Redesigning a minibinder for a cold shock protein

The target is a cold shock protein from Pseudomonadota.

Target sequence: MFFLFGANDVALGTVKWFNPTKGYGFIAPDDGGNDVFVHISAVEKAGYTSLVEGAKVSYELVMNRSGKQAAENLRLG

Starting binder: SIRAIVDEAIRDFEDPKLRRYRRKIRYFLRQMRRDAGGAFTDNNAENMAYFILDELAGGPNAARIEADLDEADREAEEEGEEEEEEEEDD

Predicted starting complex, target first:
């Protein structure tokens, strides 16, 4: 667990598609938002080598300097 | 279009060293859309273009991303001249 601070701590989603050769993929948020980009670097930082389509994942939304979002701090659940 | 998405992203960064990656990023995103079909939306492509540029501008993944872009560029050149069938995953 786990608890929320105004619903901005951890998001839940399902791996929509992950291409291990190119090192990118997308997560479909459980709450219905836009697909979230994930790069293999975030996967490796979490201690995993890849993501499996359909896997449940928790993650943190991080914005880059351009205001675009990506997933970080992944945990497979 | 992917070309428009990449051109806009590079313009937003206003970093001349990033312009040399324009063609490579375009090819990379084209190949990604080909692999994912309709699941790879224009919004997805935009997010990826900005991520790639942000990393190339000094992120920890710059070298890895540069290698991926070089591979995409090589593959695109071969598609334009010859059709290569070696070692494709798809």
């Amino acid at each position: 667990m786990f608890f929320l601070f105004g619903a901005n701590d951890v998001a839940l989603g399902t791996v929509k598609w992950f291409n291990p050769t190119k090192g990118y993929g997308f997560i479909a948020p459980d709450d219905g938002g836009n697909d979230v980009f994930v790069h293999i670097s975030a996967v490796e930082k979490a201690g995993y080598t890849s993501l499996v389509e359909g896997a449940k994942v928790s993650y943190e939304l991080v914005m880059n300097r351009s205001g675009k979002q990506a997933a970080e701090n992944l945990r497979l659940g | 279009s992917i070309r428009a998405i990449v051109d806009e992203a590079i313009r937003d960064f206003e970093d001349p060293k990033l312009r040399r990656y324009r063609r490579k990023i375009r090819y990379f995103l084209r190949q990604m859309r080909r692999d994912a079909g309709g699941a790879f939306t224009d919004n997805n492509a935009e997010n990826m273009a900005y991520f790639i540029l942000d990393e190339l501008a000094g992120g920890p993944n710059a070298a890895r991303i540069e290698a991926d872009l070089d591979e995409a560029d090589r593959e695109a050149e071969e598609e334009g001249e010859e059709e290569e069938e070696e070692e494709e995953d798809d």

None of these binders has been made or tested, and every structure and outcome here is a prediction.

Round 1 changes the binder's Asn43 to Gln, at a spot in helix 3 that only grazes the target's Asn34. The replacement is predicted to be neutral. The longer amide rests against Asn34 to no evident benefit, and the starting design remains the reference.

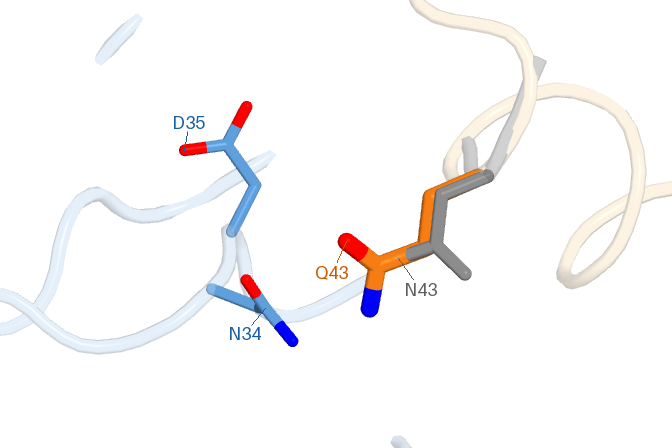
Asn43 to Gln, with the old side chain in gray, the new one in orange and the target's Asn34 and Asp35 in blue. Each close-up shows one of several predicted models, with close polar atoms joined by dashes; the text follows the consensus of the predictions, so the two can differ.

Round 2 takes Ala36 to Ile in the binder's helix 2, where the alanine lies against the target's Trp17. This design comes out ahead in the prediction and becomes the reference. Isoleucine meets the same tryptophan, and its larger hydrocarbon side chain probably covers more of the ring than a methyl group can.

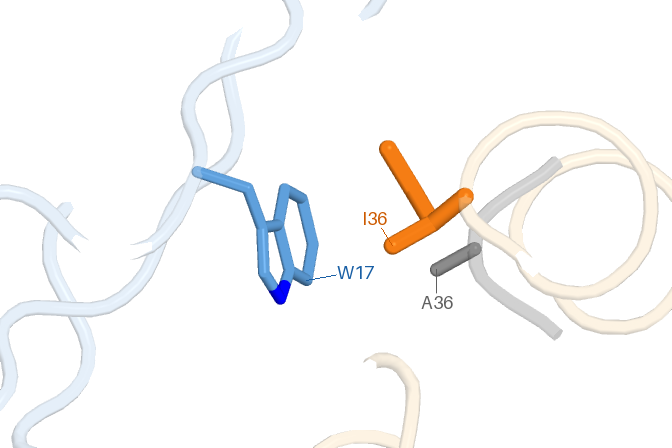
Ala36 to Ile beside the target's Trp17.

Round 3 tries Phe40 to Met, at a binder loop position that also leans on the target's Trp17. The prediction puts it behind the reference. Methionine contacts the target's Phe26 instead, while the binder's Asn47 loses Phe26 and its Ala39 loses a backbone hydrogen bond to the target's Lys16. A flexible chain may brace this loop less well than a ring.

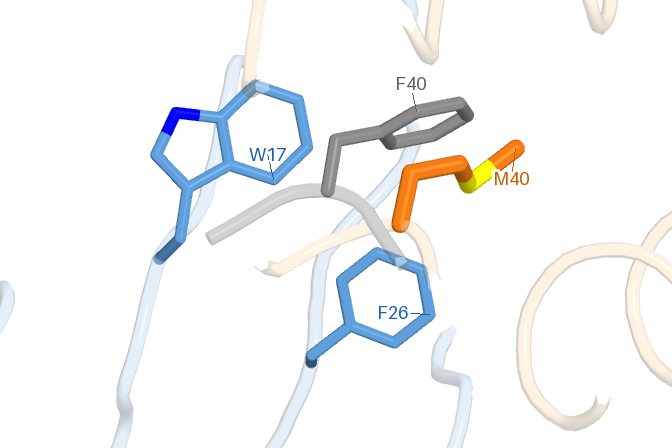
Phe40 to Met with the target's Trp17 and Phe26.

In round 4 the replacement is Phe51 to Trp. This phenylalanine in the binder's helix 3 sits against the target's Tyr24, Phe37 and His39. The predicted effect is neutral, so phenylalanine stays. Tryptophan keeps the same partners, suggesting that either ring suits this aromatic patch, though the binder's Asn61 slips off His39.

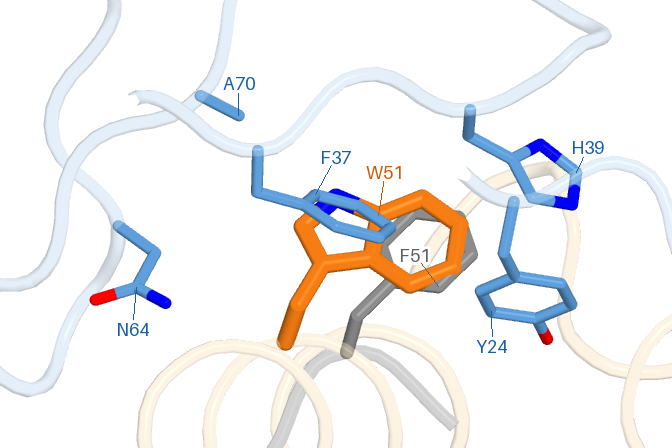
Phe51 to Trp among the target's Tyr24, Phe37 and His39.

Round 5 shortens the binder's Ile52 to Val, where helix 3 touches the target's Tyr24. It comes out far behind in the prediction. Valine makes no lasting contact with the target, the binder's Met32 loses the target's Asn19 and Lys22, and the backbone bond to Lys16 disappears. Isoleucine's extra carbon seems necessary to reach the tyrosine and support the packing nearby.

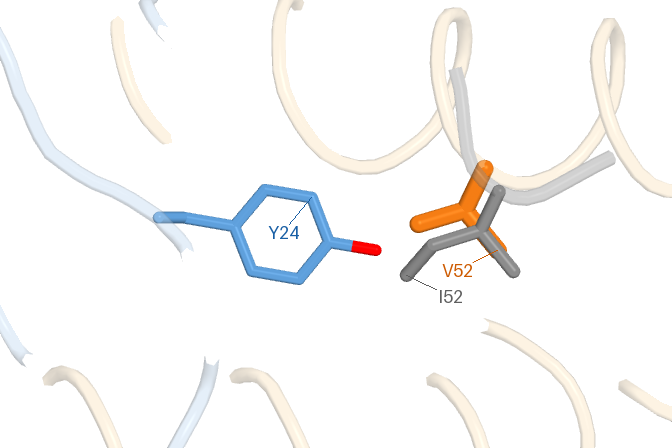
Ile52 to Val near the target's Tyr24.

Round 6 changes Thr41 to Ile, in a binder loop that brushes the target's Lys16. This is predicted to be deleterious. Isoleucine finds no stable partner, and the binder's Met32 pulls away from the target's Asn19 and Tyr24. A small polar residue may suit this edge better than a greasy one.

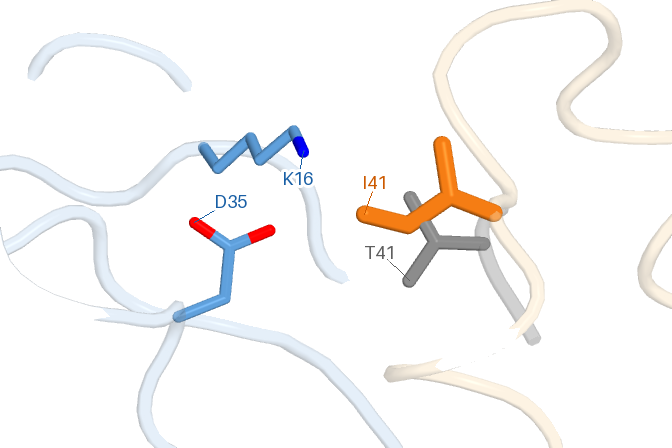
Thr41 to Ile near the target's Lys16 and Asp35.

Round 7 turns to the binder's Met48, which lies in helix 3 against the target's Tyr24, Phe26 and Phe37, and changes it to Val. The two come out level in the prediction, and methionine is kept. Valine still meets those rings, which may be why it is tolerated despite lost contacts elsewhere with the target's Asn19 and Arg65.

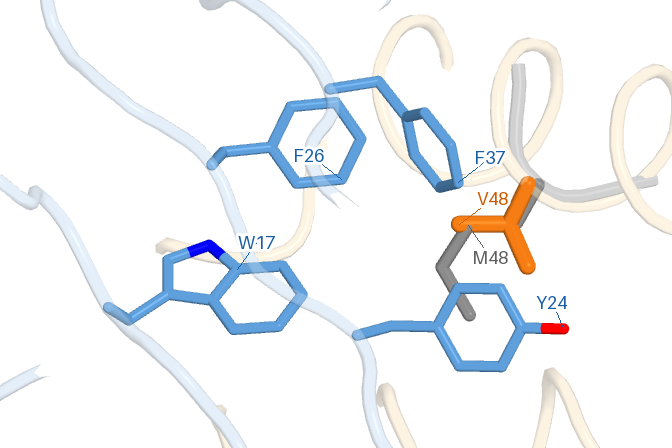
Met48 to Val with the target's Trp17, Tyr24, Phe26 and Phe37.

Round 8 tries Met48 to Leu against the same aromatic cluster. The design falls behind the reference in the prediction. Leucine keeps the target's Tyr24 and Phe37 but misses Phe26, and the binder's Met32 and Ile52 both lose Tyr24. Since the smaller valine is tolerated, shape is a likelier problem than a lack of bulk.

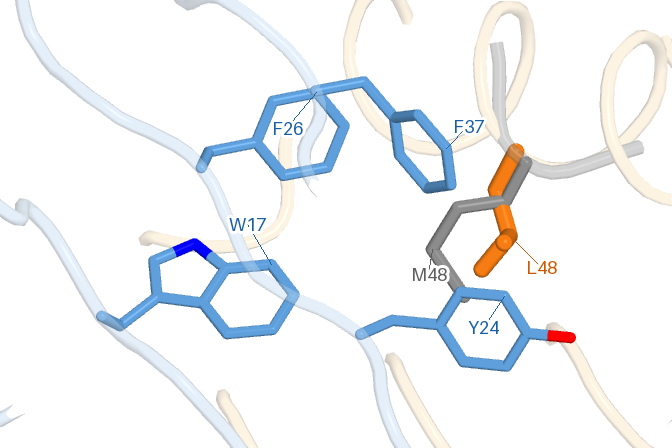
Met48 to Leu with the target's Trp17, Tyr24, Phe26 and Phe37.

Round 9 replaces Phe13 in the binder's helix 1, which has only a glancing contact with the target's Ser66, with Met. The change is predicted to be deleterious. A backbone hydrogen bond to the target's Arg65 appears, and the binder's Met32 gains Phe26, but it loses Trp17 and Asn19, and the binder's Phe28 leaves Lys22. Phe13 may help hold the binder's helices in position.

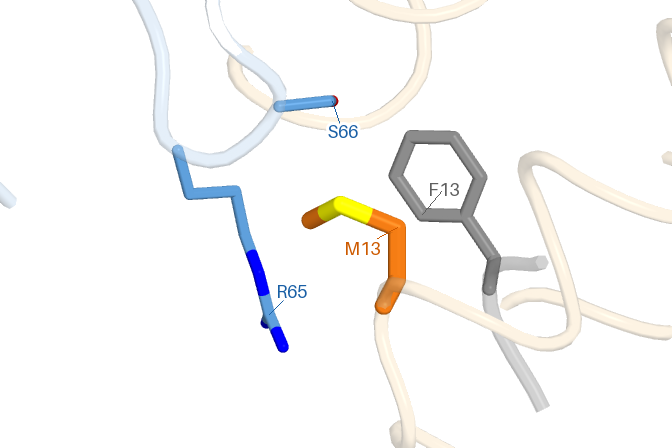
Phe13 to Met near the target's Arg65 and Ser66.

In round 10, Asp68 goes to Pro in the binder's helix 4, just within reach of the target's Lys22. The prediction places it far behind. Proline is equally marginal to Lys22, but other contacts rearrange: the binder's Ile65 gains the target's His39, its Met32 trades Asn19 and Lys22 for Phe26, and the backbone bond to Lys16 breaks. Lacking a backbone NH, proline probably distorts the helix.

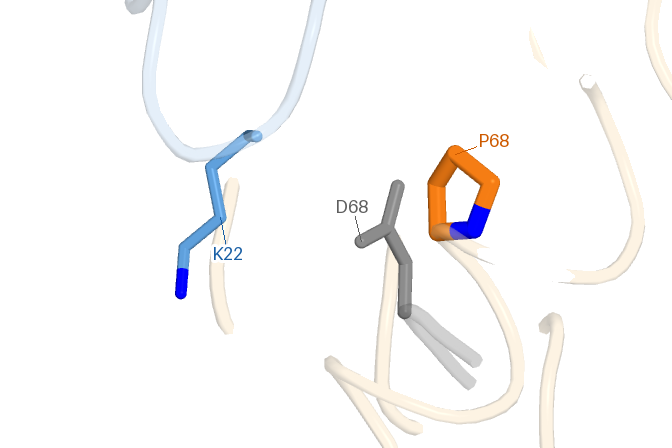
Asp68 to Pro near the target's Lys22.

Round 11 changes the binder's Phe40 to Trp, next to the target's Trp17. It is predicted to be neutral, and the reference stands. The larger ring only skims Trp17. That it holds level where methionine did not suggests that an aromatic side chain matters to the loop itself.

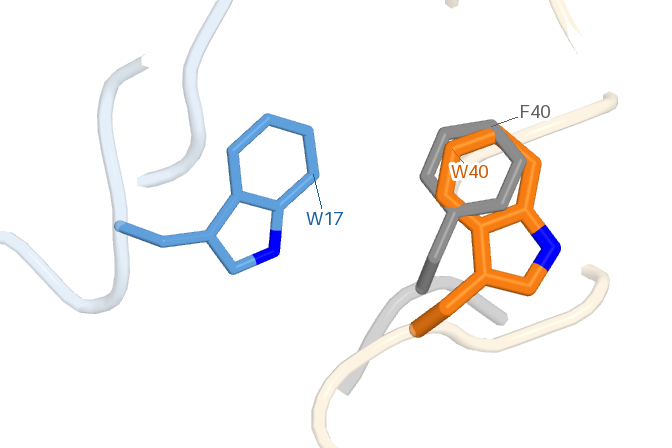
Phe40 to Trp beside the target's Trp17.

Round 12 takes Ala39 to Lys, at the binder loop position whose backbone hydrogen bonds to the target's Lys16. The replacement is predicted to be beneficial, and this design is the new reference. Lysine keeps that bond and adds a salt bridge to the target's Glu53. Reaching an opposite charge that alanine cannot is the likely source of the gain.

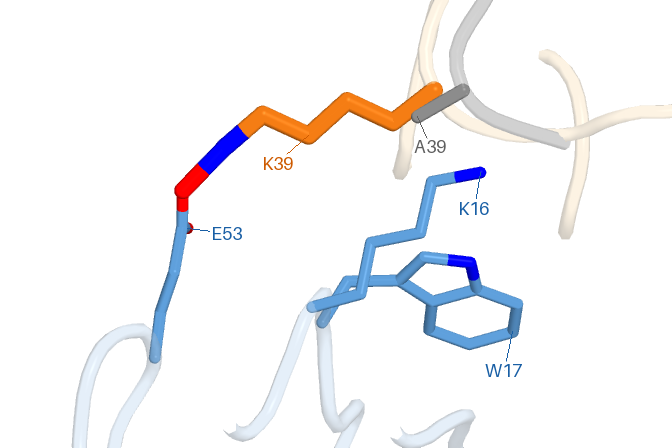
Ala39 to Lys with the target's Lys16, Trp17 and Glu53.

Round 13 tries Asn61 to Glu, where a binder loop rests on the target's His39. The prediction shows no real difference, so asparagine stays. Glutamate touches both His39 and the target's Ser41, but forms no salt bridge that might reward its charge.

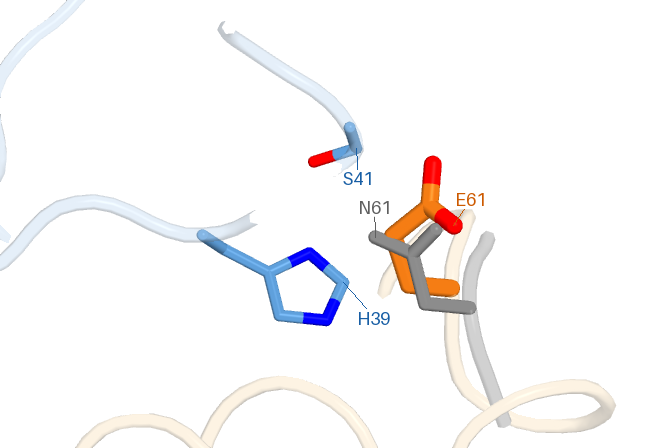
Asn61 to Glu beside the target's His39 and Ser41.

Round 14 changes the binder's Ile36, lying on the target's Trp17, to His. It comes out behind in the prediction. Histidine keeps Trp17 and hydrogen bonds to the target's Asn19, and the binder's Lys39 gains a backbone bond to Trp17. However, the binder's Met32 loses Tyr24, and its Asp35 loses a salt bridge to Lys22. The new polar bonds apparently do not make up for these losses and for isoleucine's nonpolar cover.

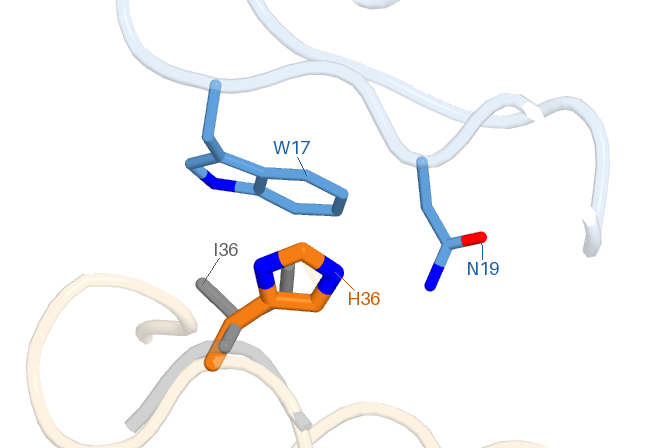
Ile36 to His with the target's Trp17 and Asn19.

Round 15 trims Asn44 to Ala in the binder's helix 3. The asparagine hydrogen bonds to the target's Trp17 and Asp35 and lies against Trp17 and Phe26. The replacement is predicted to be deleterious. Alanine retains only Phe26, and the binder's Lys39 settles against Trp17 while losing its backbone bond to Lys16. The amide's hydrogen bonds probably anchor this end of the helix.

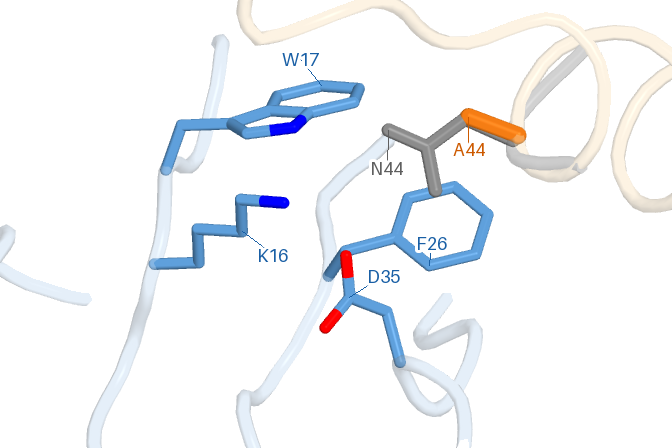
Asn44 to Ala with the target's Lys16, Trp17, Phe26 and Asp35.

Round 16 applies Phe51 to Trp to the current reference, where the binder's phenylalanine still meets the target's Tyr24, Phe37 and His39. The predicted result is neutral, and it is not carried forward. As in round 4, tryptophan keeps those partners while the binder's Asn61 loses His39, so the extra bulk seems to bring no net gain.

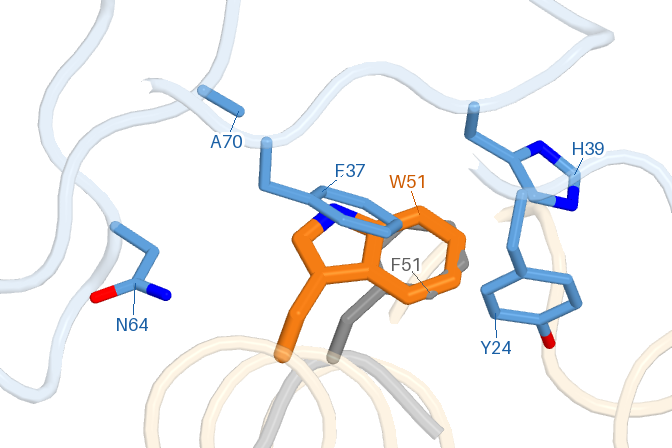
Phe51 to Trp with the target's Tyr24, Phe37 and His39.

Round 17 changes the binder's Lys39 to Leu, at the residue that bonds to the target's Lys16 through its backbone and pairs with Glu53. The design comes out far behind in the prediction. Leucine lies against Lys16 and Trp17 but makes neither polar link. The binder's Glu75 gains a salt bridge to the target's Lys22, while its Phe28 loses Lys22 and its Met32 swaps Trp17 and Asn19 for Phe26. Even alanine held the backbone bond, so leucine likely displaces the loop as well as removing the charge.

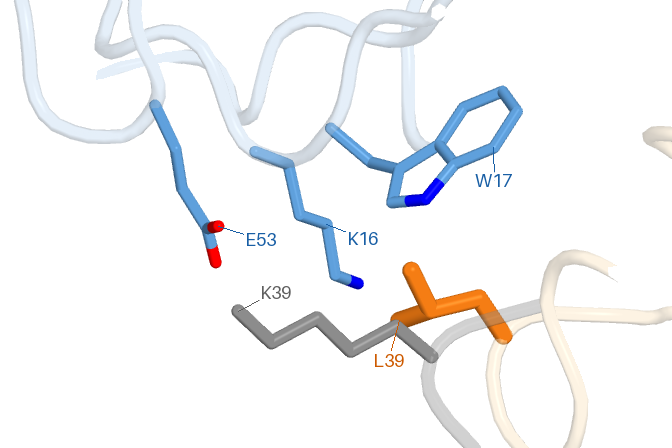
Lys39 to Leu with the target's Lys16, Trp17 and Glu53.

The best design is the one from round 12, carrying Ala36 to Ile and Ala39 to Lys. It comes out far ahead of the start in the prediction, and its interface is modelled with confidence.

Final binder: SIRAIVDEAIRDFEDPKLRRYRRKIRYFLRQMRRDIGGKFTDNNAENMAYFILDELAGGPNAARIEADLDEADREAEEEGEEEEEEEEDD

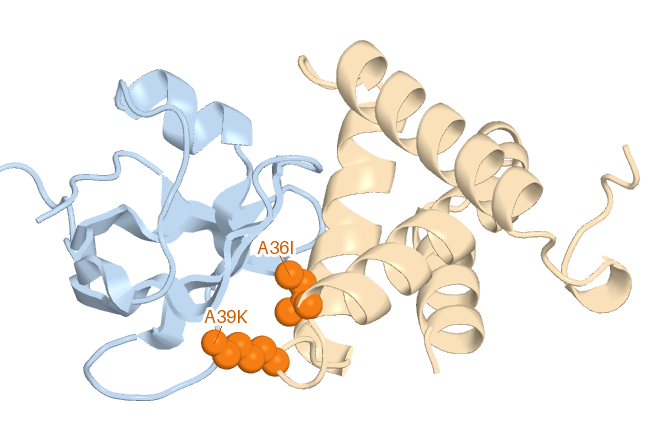
The final complex, with the target in pale blue, the binder in pale orange and the side chains that differ from the start as orange spheres.

The predictions favor a binder that covers the target's aromatic face, made of Trp17, Tyr24, Phe26, Phe37 and His39, with well-fitted nonpolar side chains. On the binder, that means isoleucine at 36 and 52, an aromatic ring at 40 and 51, and methionine or valine at 48, with Phe28 and Met32 meeting the target around Lys22 and Tyr24.

Around that core they favor specific polar links: the binder's Asn44 to the target's Trp17 and Asp35, and its Lys39 to Lys16 and Glu53. The model also pairs the binder's Asp35, Glu46 and Arg64 with the target's Lys22, Lys68 and Glu44, respectively, though no round replaces them.

The predictions argue most strongly against shortening the binder's Ile52, putting leucine at 39 or placing proline at 68 in helix 4. They also disfavor methionine at 13 or 40, histidine at 36, isoleucine at 41, alanine at 44 and leucine at 48.